Mutating an antibody against a Bacillus cereus group DUF4183 protein

The target was a DUF4183 domain-containing protein from the Bacillus cereus group.

Target sequence: MKKRNIQHINNASHLQSIGPTFPPFVTPHPRILKSDNLIYFALGNGKKMVFTNSDAIPQLSTSKILSSQEYSYANLFINGFLQPTVLYTIEKGCLILLTNEAPSVNVPVMLQFIVNYI

Starting antibody Fv, numbered sequentially along each chain: VH: QVQLQESGPGLVKPSETLSLTCTVSGYSIDDNDFYGWIRQPPGKGLEWIGSIFASEFTKYNPSLKTRVTISVDTSKNQFSLKLSSVTAADTAVYYCARKTFRPGSKTLVKTPTIDIWGQGTMVTVSS VL: QSALTQPPSASGSPGQSVTISCTGTSSDVGGDDSVSWYQQHPGKAPKLMIYEVSDRPSGVPDRFSGSKSGNTASLTVSGLQAEDEADYYCSSYLDKLDTVFGGGTKLTVL

A model of the two together, with the target as the first chain:
């Protein structure tokens, strides 16, 4: 059986120190939480305030519009700017903008859904 | 001057499909408004059936969802209801209605409100 | 789906005030400030009287008012007139795409 090399600090035949020994610290290994980053991507047209799954650009989207029970949290970006949550509502398959102005023609409307697994 | 008008047969046999059309006049169907159907059995209260956006996105009352289909034809400025497998319990006045998102006096955000109703049409389920 | 609870009837004399209650839950009436009230005369379609708890559409007299406290919304009709005799329905939603109605209140003007 191989002897663990504890430097004596330099004394291999003395595996014990004089006096009481301390139990080794056991630290948990860090874990990376699995998460999904799902994207619904659409474009404004200057009038549309209601965005549904049919408005998605498939090549830029990895998700439909999810319900609140299908994600941990969501972010809405209009033209790259994060929108306060009071300015919109999300229902399954439907995003409703609650402001007075619609996104202009070709302005990106992006919903990001973060799904954290426990 | 926006008006909604229901049309369709007033009598439907049991087990058949109830079919109604709502014609919108005074403006074109708006992509941002939610067009729906509400019914009222004689002497009873109001029951929401379901609604549709011009994009064809639908929401249905869960108690009716398996029997309901709502569709929209923007070229005719119409939306429709089909309710399958009807029984006497489906006898009611059927209204079409518009839900719109409007700001209130106290908020900066829009909330949904049914602001326009059709006149209603009586549908009787009887052999 | 939960219906909203209204008294089945209410009454008052001309010139008096009557209040009709609408009780829901923290998920509908008690949540966002979006309660609507509809008046329905016999044989007629409902008419929007109050939206967003307390706002009146154009053409609705100011003797119709709305309020909310906790999970209960109220419609008050002051200066009661014979034409106010009708059924009154409250409405709310669990999400912005569904619609829930109260059972209705028959208002009688004595």

All structures and binding outcomes here were computed, and none was measured.

Here's what heavy Asn32 to Asp and light Asp95 to Glu did in the first trial: they sharply lowered predicted affinity. Heavy Asn32 had hydrogen bonded to the backbone of the target's Lys47 and Met49, whereas Asp bonded to Met49 and Val50. Asp lacks the amide that donates hydrogen bonds, which may explain the shift. Light Glu95 kept a negative charge near the target's Glu91 but no longer rested against it. Either mutation could have been responsible.

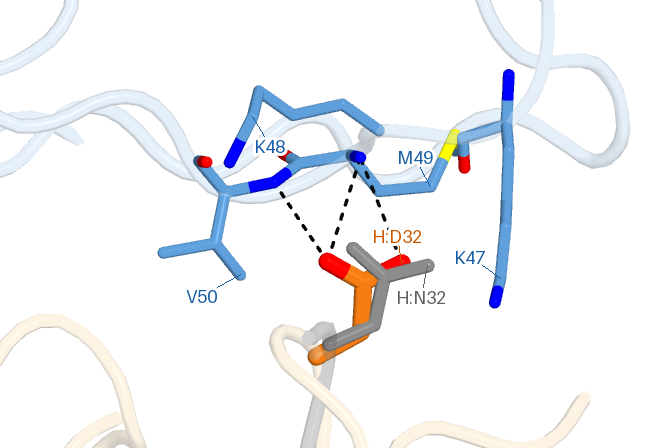
Heavy Asn32 to Asp near the target's Lys47 to Val50, with the old side chain gray, the new one orange and the target blue. Each close-up shows one of several predicted models, with close polar atoms joined by dashes; the text follows the consensus of the predictions, so the two can differ.

The thing to know about the second trial, heavy Asn32 to Asp with light Lys96 to Ser, is that it greatly weakened the predicted interaction. The antibody could not be placed reliably on the target. Besides the missing amide, Ser was probably too short to replace light Lys96 where it had lain against the target's Thr89 and Leu98.

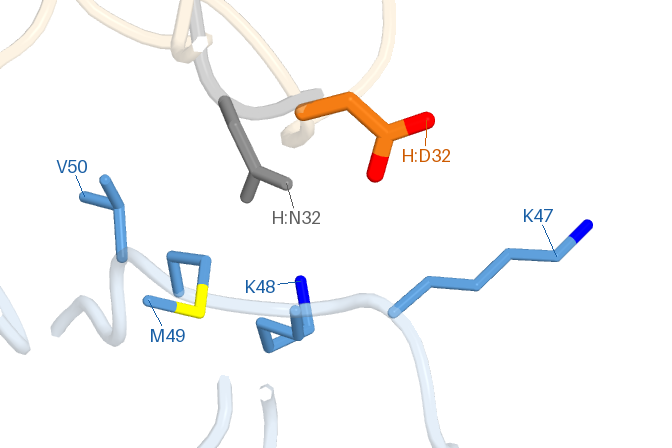
Heavy Asn32 to Asp beside the target's Lys47, Lys48, Met49 and Val50.

The variant with heavy Phe101 to Val and heavy Val109 to Ile showed a large loss in predicted affinity, and its position was uncertain. In CDR-H3, Phe101 had touched the target's Ile96, and Val109 had met the target's Val86 and Leu98. Both replacements were still hydrophobic, so shape may have mattered, through a gap at one site or crowding at the other.

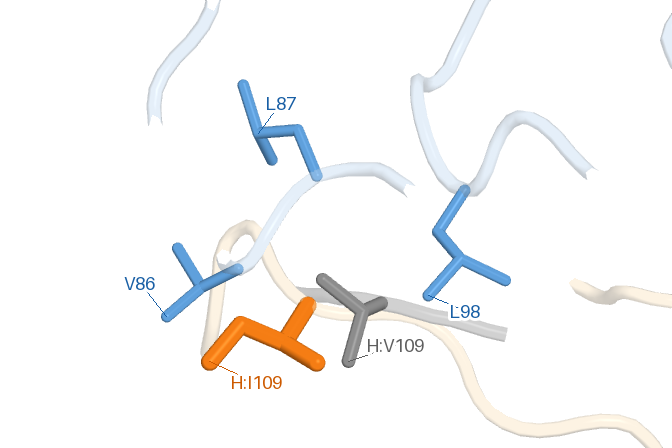
Heavy Val109 to Ile with the target's Val86, Leu87 and Leu98.

Here's what light Asp28 to Leu did: it kept predicted affinity about the same. Neither side chain made lasting contact from this CDR-L1 position, which probably explains the tolerance. Elsewhere, heavy Phe53 reached the target's Cys94 and heavy Phe101 its Leu98, to no clear benefit. The starting antibody remained the best design so far.

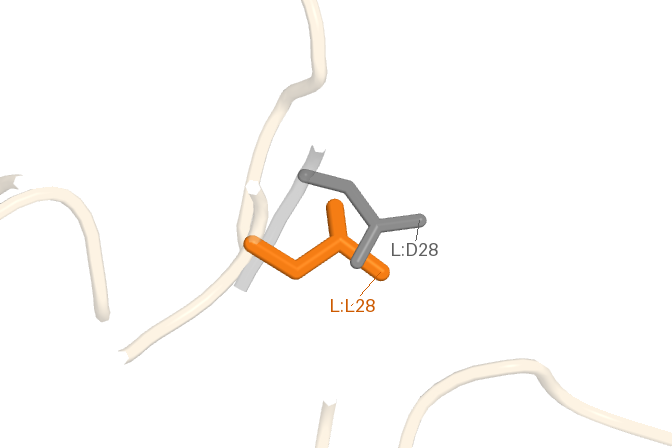
Light Asp28 to Leu, with no target residue near enough to draw.

The thing to know about heavy Ser55 to Thr with heavy Phe57 to Asp is that predicted binding fell steeply, leaving no dependable model of the complex. In CDR-H2, Ser55 had hydrogen bonded to the target's Thr52, while Phe57 covered the target's Thr52, Gly93 and Cys94. Thr kept a hydroxyl, so swapping a broad ring for a small acid seemed the likelier cause, though it was not tested alone.

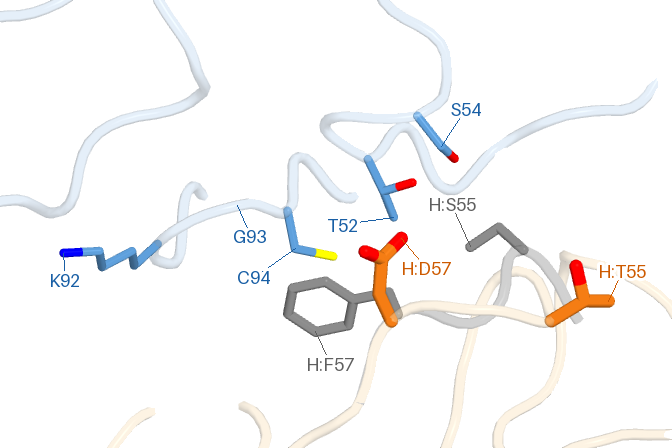
Heavy Ser55 to Thr and Phe57 to Asp, overlaid on the earlier pose near the target's Thr52, Gly93 and Cys94.

Heavy Asn32 to Leu with heavy Phe57 to Ile brought a large predicted loss in affinity and no trustworthy placement. Leu is about the size of Asn, but its side chain cannot hydrogen bond to the target's backbone. Ile is greasy like Phe, but offers no flat face to the patch around the target's Gly93.

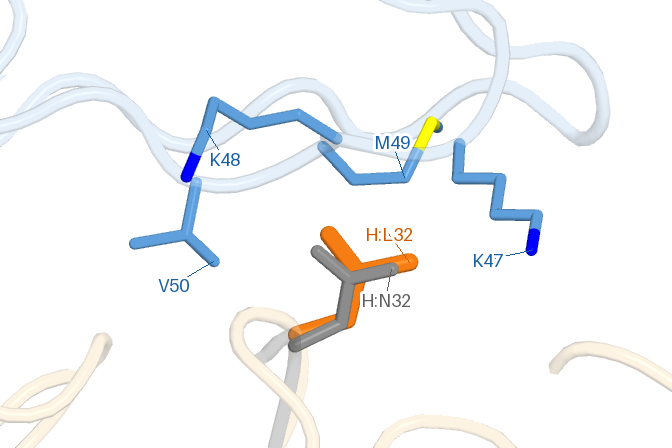
Heavy Asn32 to Leu, overlaid on the earlier pose beside the target's Lys47 to Val50.

Here's what heavy Phe53 to Ser and light Leu97 to Trp did together: they cut predicted affinity severely, and the binding geometry became unclear. Heavy Phe53 had leaned on the target's Val50, and light Leu97 had nestled among the target's Glu91, Cys94 and Ile96. Ser may have left a hollow, or Trp may have been too large to fit.

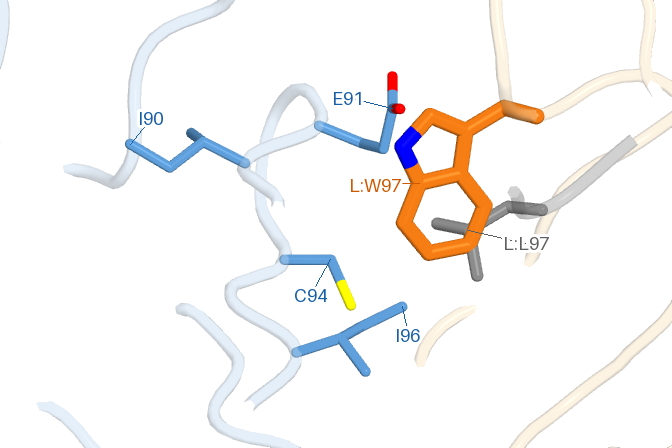
Light Leu97 to Trp, overlaid on the earlier pose with the target's Glu91, Cys94 and Ile96.

The thing to know about light Leu97 to Ser is that it greatly weakened the predicted interaction by itself. No convincing complex emerged. A small polar side chain probably could not fill the space Leu had occupied against the target's Cys94 and Ile96, suggesting that this CDR-L3 residue was an anchor.

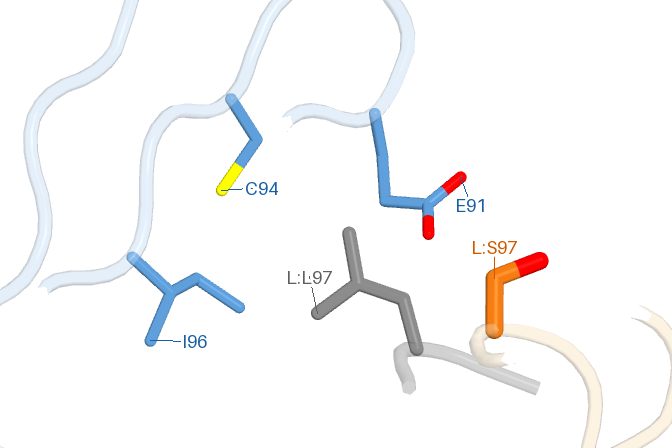
Light Leu97 to Ser, overlaid on the earlier pose with the target's Glu91, Cys94 and Ile96.

The heavy Lys110 to Phe variant showed a large drop in predicted affinity and could not be positioned with confidence. Lys110 had made a backbone-to-backbone hydrogen bond with the target's Leu98 and another bond to the backbone of the target's Thr99. Phe can still bond through its backbone, so its bulky, rigid ring may have been the difficulty.

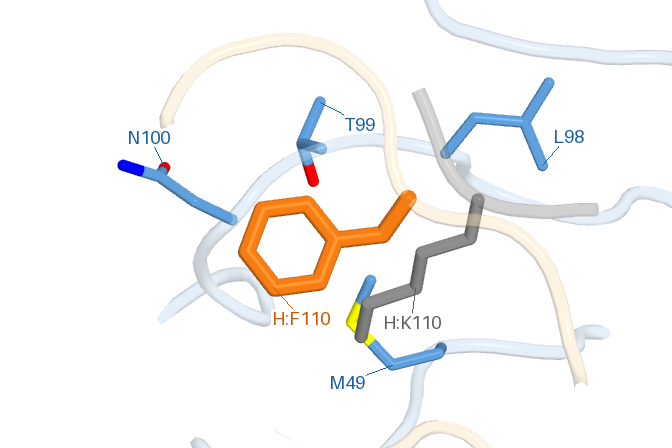
Heavy Lys110 to Phe near the target's Leu98, Thr99 and Asn100.

Here's what heavy Phe53 to His and heavy Lys110 to Leu did: they raised predicted affinity. His53 kept a ring against the target's Val50. Leu110 preserved the backbone bond to the target's Leu98 and traded the bond to Thr99 for close contact with both residues. Heavy Phe34 also engaged the target's Val50 and Ile96, and heavy Phe101 reached its Leu98. A snugger nonpolar fit may explain the gain, though neither mutation could be credited alone. Both were carried forward in the best design so far.

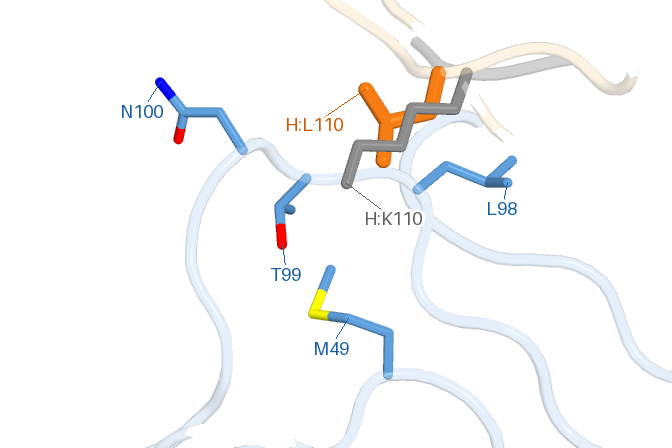
Heavy Lys110 to Leu near the target's Leu98, Thr99 and Asn100.

The thing to know about heavy Leu108 to Thr is that it left the predicted interaction essentially alone. Leu had only grazed the target's Leu98, and Thr brushed Leu98, Thr99 and Asn100 just as lightly, as might be expected at the rim of an interface. Light Lys96 lost touch with the target's Leu98, and light Leu97 with its Cys94, at no evident cost. The mutation was not kept.

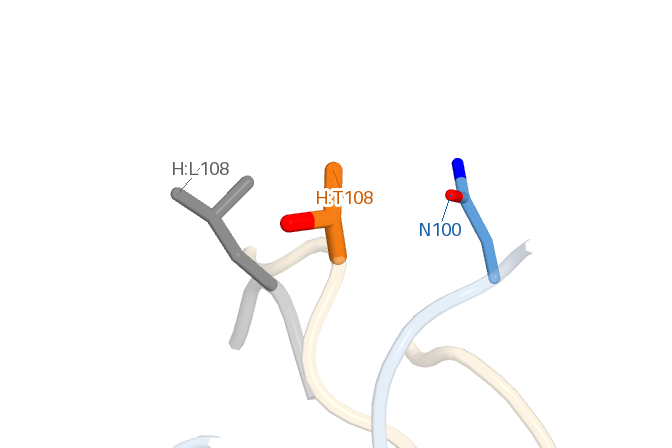
Heavy Leu108 to Thr beside the target's Asn100.

Heavy Asp31 to Ser with heavy Leu110 to Pro produced a large loss in predicted affinity. Asp31 had formed a salt bridge with the target's Lys48, while Ser made no persistent contact. Pro110 still touched the target's Leu98 but lost the backbone bond to it, along with the contact with Thr99. Proline has no backbone NH to donate, so the pair plausibly loosened both CDR-H1 and CDR-H3.

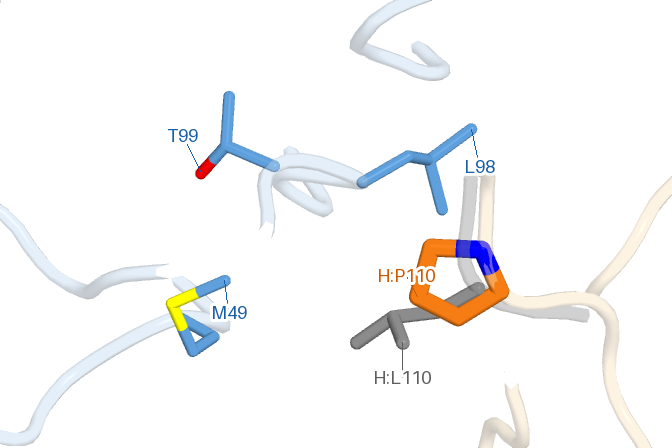
Heavy Leu110 to Pro with the target's Met49, Leu98 and Thr99.

Here's what light Asp95 to Ser did: it increased predicted affinity. Asp had held a negative charge next to the target's Glu91, and Ser made a hydrogen bond to that residue instead. Turning a repulsion into an attraction probably accounted for the gain, whereas the Glu tried earlier had kept the repulsion. Light Ser95 joined heavy His53 and Leu110 in the best design so far.

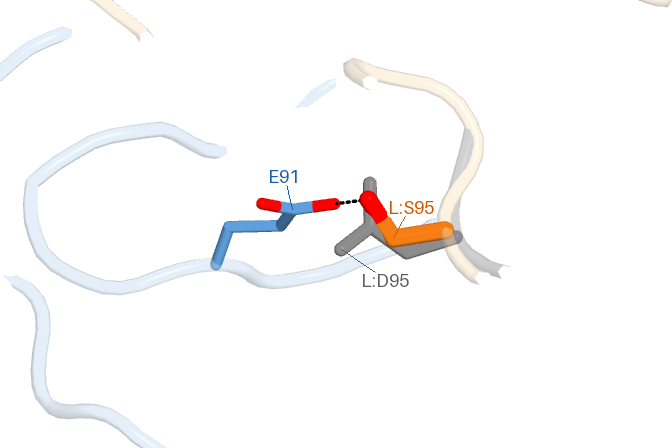
Light Asp95 to Ser next to the target's Glu91.

The thing to know about heavy Asn32 to Tyr with heavy Phe57 to Arg is that the predicted interaction became far weaker, with no reliable arrangement of the partners. Tyr may have been too long to reproduce the bonds from Asn to the target's backbone. Arg put a flexible, charged side chain where a ring had covered uncharged target residues.

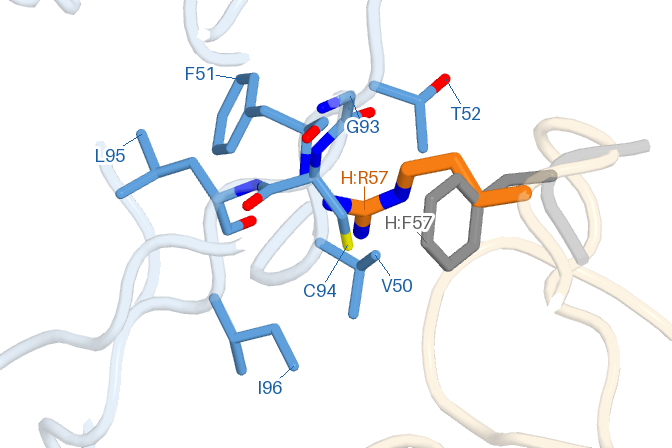
Heavy Phe57 to Arg, overlaid on the earlier pose near the target's Thr52, Gly93 and Cys94.

The variant combining heavy Asp31 to Asn and heavy Leu110 to Phe suffered a large predicted loss in affinity. Asn31 touched the target's Lys48 and bonded to the backbone of its Val50, but the salt bridge was gone. Phe110 kept the backbone bond to the target's Leu98 and lay against Leu98, Thr99 and Asn100, so its contacts did not explain the drop. The missing charge may have mattered, although Phe110 had also fared badly alone.

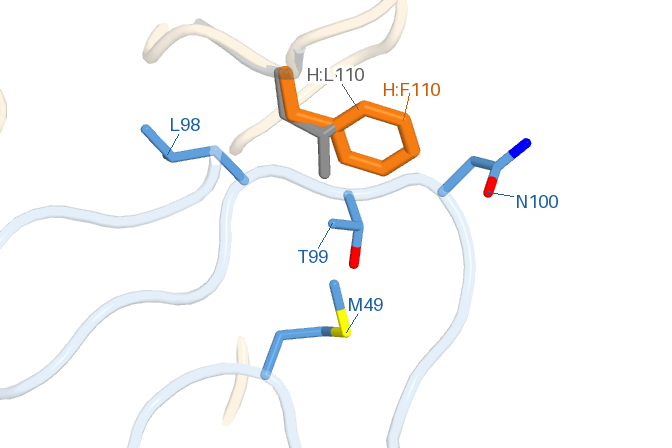
Heavy Leu110 to Phe near the target's Leu98, Thr99 and Asn100.

Here's what heavy Asn32 to Gly did on its own: it sharply reduced predicted affinity. The hydrogen bonds to the target's Lys47 and Met49 vanished, leaving only a faint contact with its Val50. Neighbouring heavy Asp31 also lost its salt bridge to the target's Lys48. Asn32 therefore appeared both to grip the target and to hold this part of CDR-H1 in position.

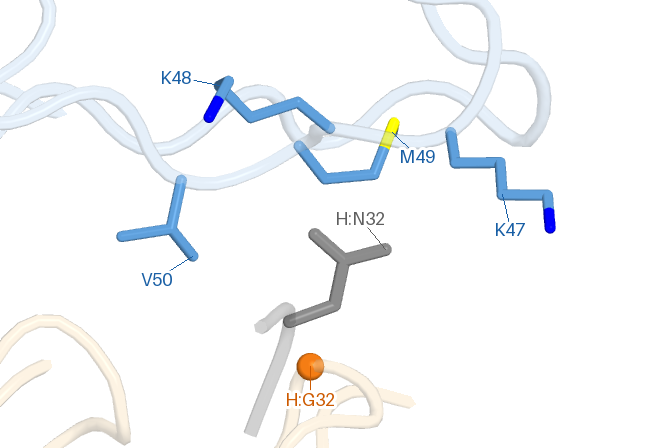
Heavy Asn32 to Gly beside the target's Lys47 to Val50.

The thing to know about heavy Phe57 to Trp with heavy Pro103 to Lys is that it strengthened the predicted interaction. Trp57 covered the target's Thr52, Gly93 and Cys94 as Phe had, and added a hydrogen bond to the backbone of the target's Lys92, presumably through its ring NH. Pro103 had made no stable contact, and Lys only skimmed the target's Asn100. Heavy Lys59 also came to rest against the target's Glu91. The contacts pointed to Trp, but removing a proline could also have changed CDR-H3. Both mutations were kept.

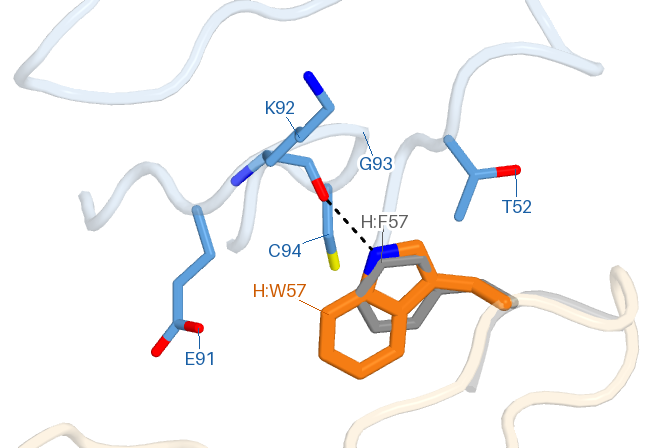
Heavy Phe57 to Trp with the target's Thr52, Lys92, Gly93 and Cys94.

That variant was the best overall, carrying heavy His53, Trp57, Lys103 and Leu110, and light Ser95. It was predicted to bind far better than the starting antibody, with a confidently modelled interface.

Final design: VH: QVQLQESGPGLVKPSETLSLTCTVSGYSIDDNDFYGWIRQPPGKGLEWIGSIHASEWTKYNPSLKTRVTISVDTSKNQFSLKLSSVTAADTAVYYCARKTFRKGSKTLVLTPTIDIWGQGTMVTVSS VL: QSALTQPPSASGSPGQSVTISCTGTSSDVGGDDSVSWYQQHPGKAPKLMIYEVSDRPSGVPDRFSGSKSGNTASLTVSGLQAEDEADYYCSSYLSKLDTVFGGGTKLTVL

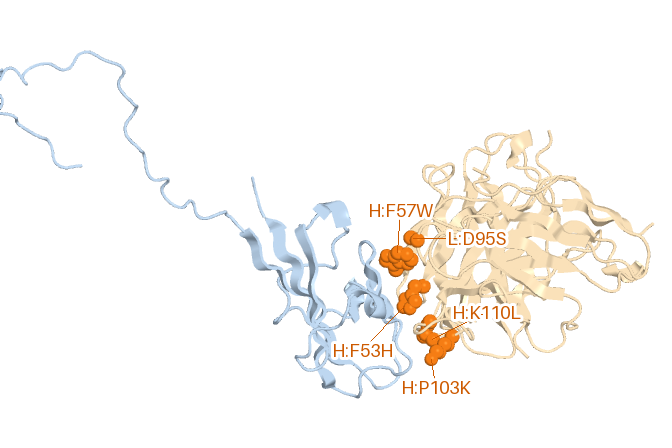
The final complex, with the target pale blue, the antibody pale orange and the mutated side chains as orange spheres.

For this target, the predictions favored hydrophobic cover over Val50, Cys94, Ile96 and Leu98. Heavy Phe34, His53, Phe101, Val109 and Leu110 supplied it, along with light Leu97 and Lys96. Size seemed to matter, with Leu preferred at light 97 and at heavy 110, where the backbone also bonded to the target's Leu98. The target's Thr52 and Gly93 suited an aromatic ring at heavy 57, with Trp in the best design, beside a hydroxyl at heavy 55.

The predictions also favored matched polar partners: heavy Asn32 for the backbone of the target's Lys47 and Met49, heavy Asp31 for its Lys48, and light Ser95 and heavy Lys59 for its Glu91. They argued against an acid at light 95, any tested replacement of heavy Asn32, Ser at light 97 and Phe at heavy 110. Pro at heavy 110, a neutral residue at heavy 31 and nonaromatic residues at heavy 57 also looked worth avoiding, though each was tried only alongside another mutation.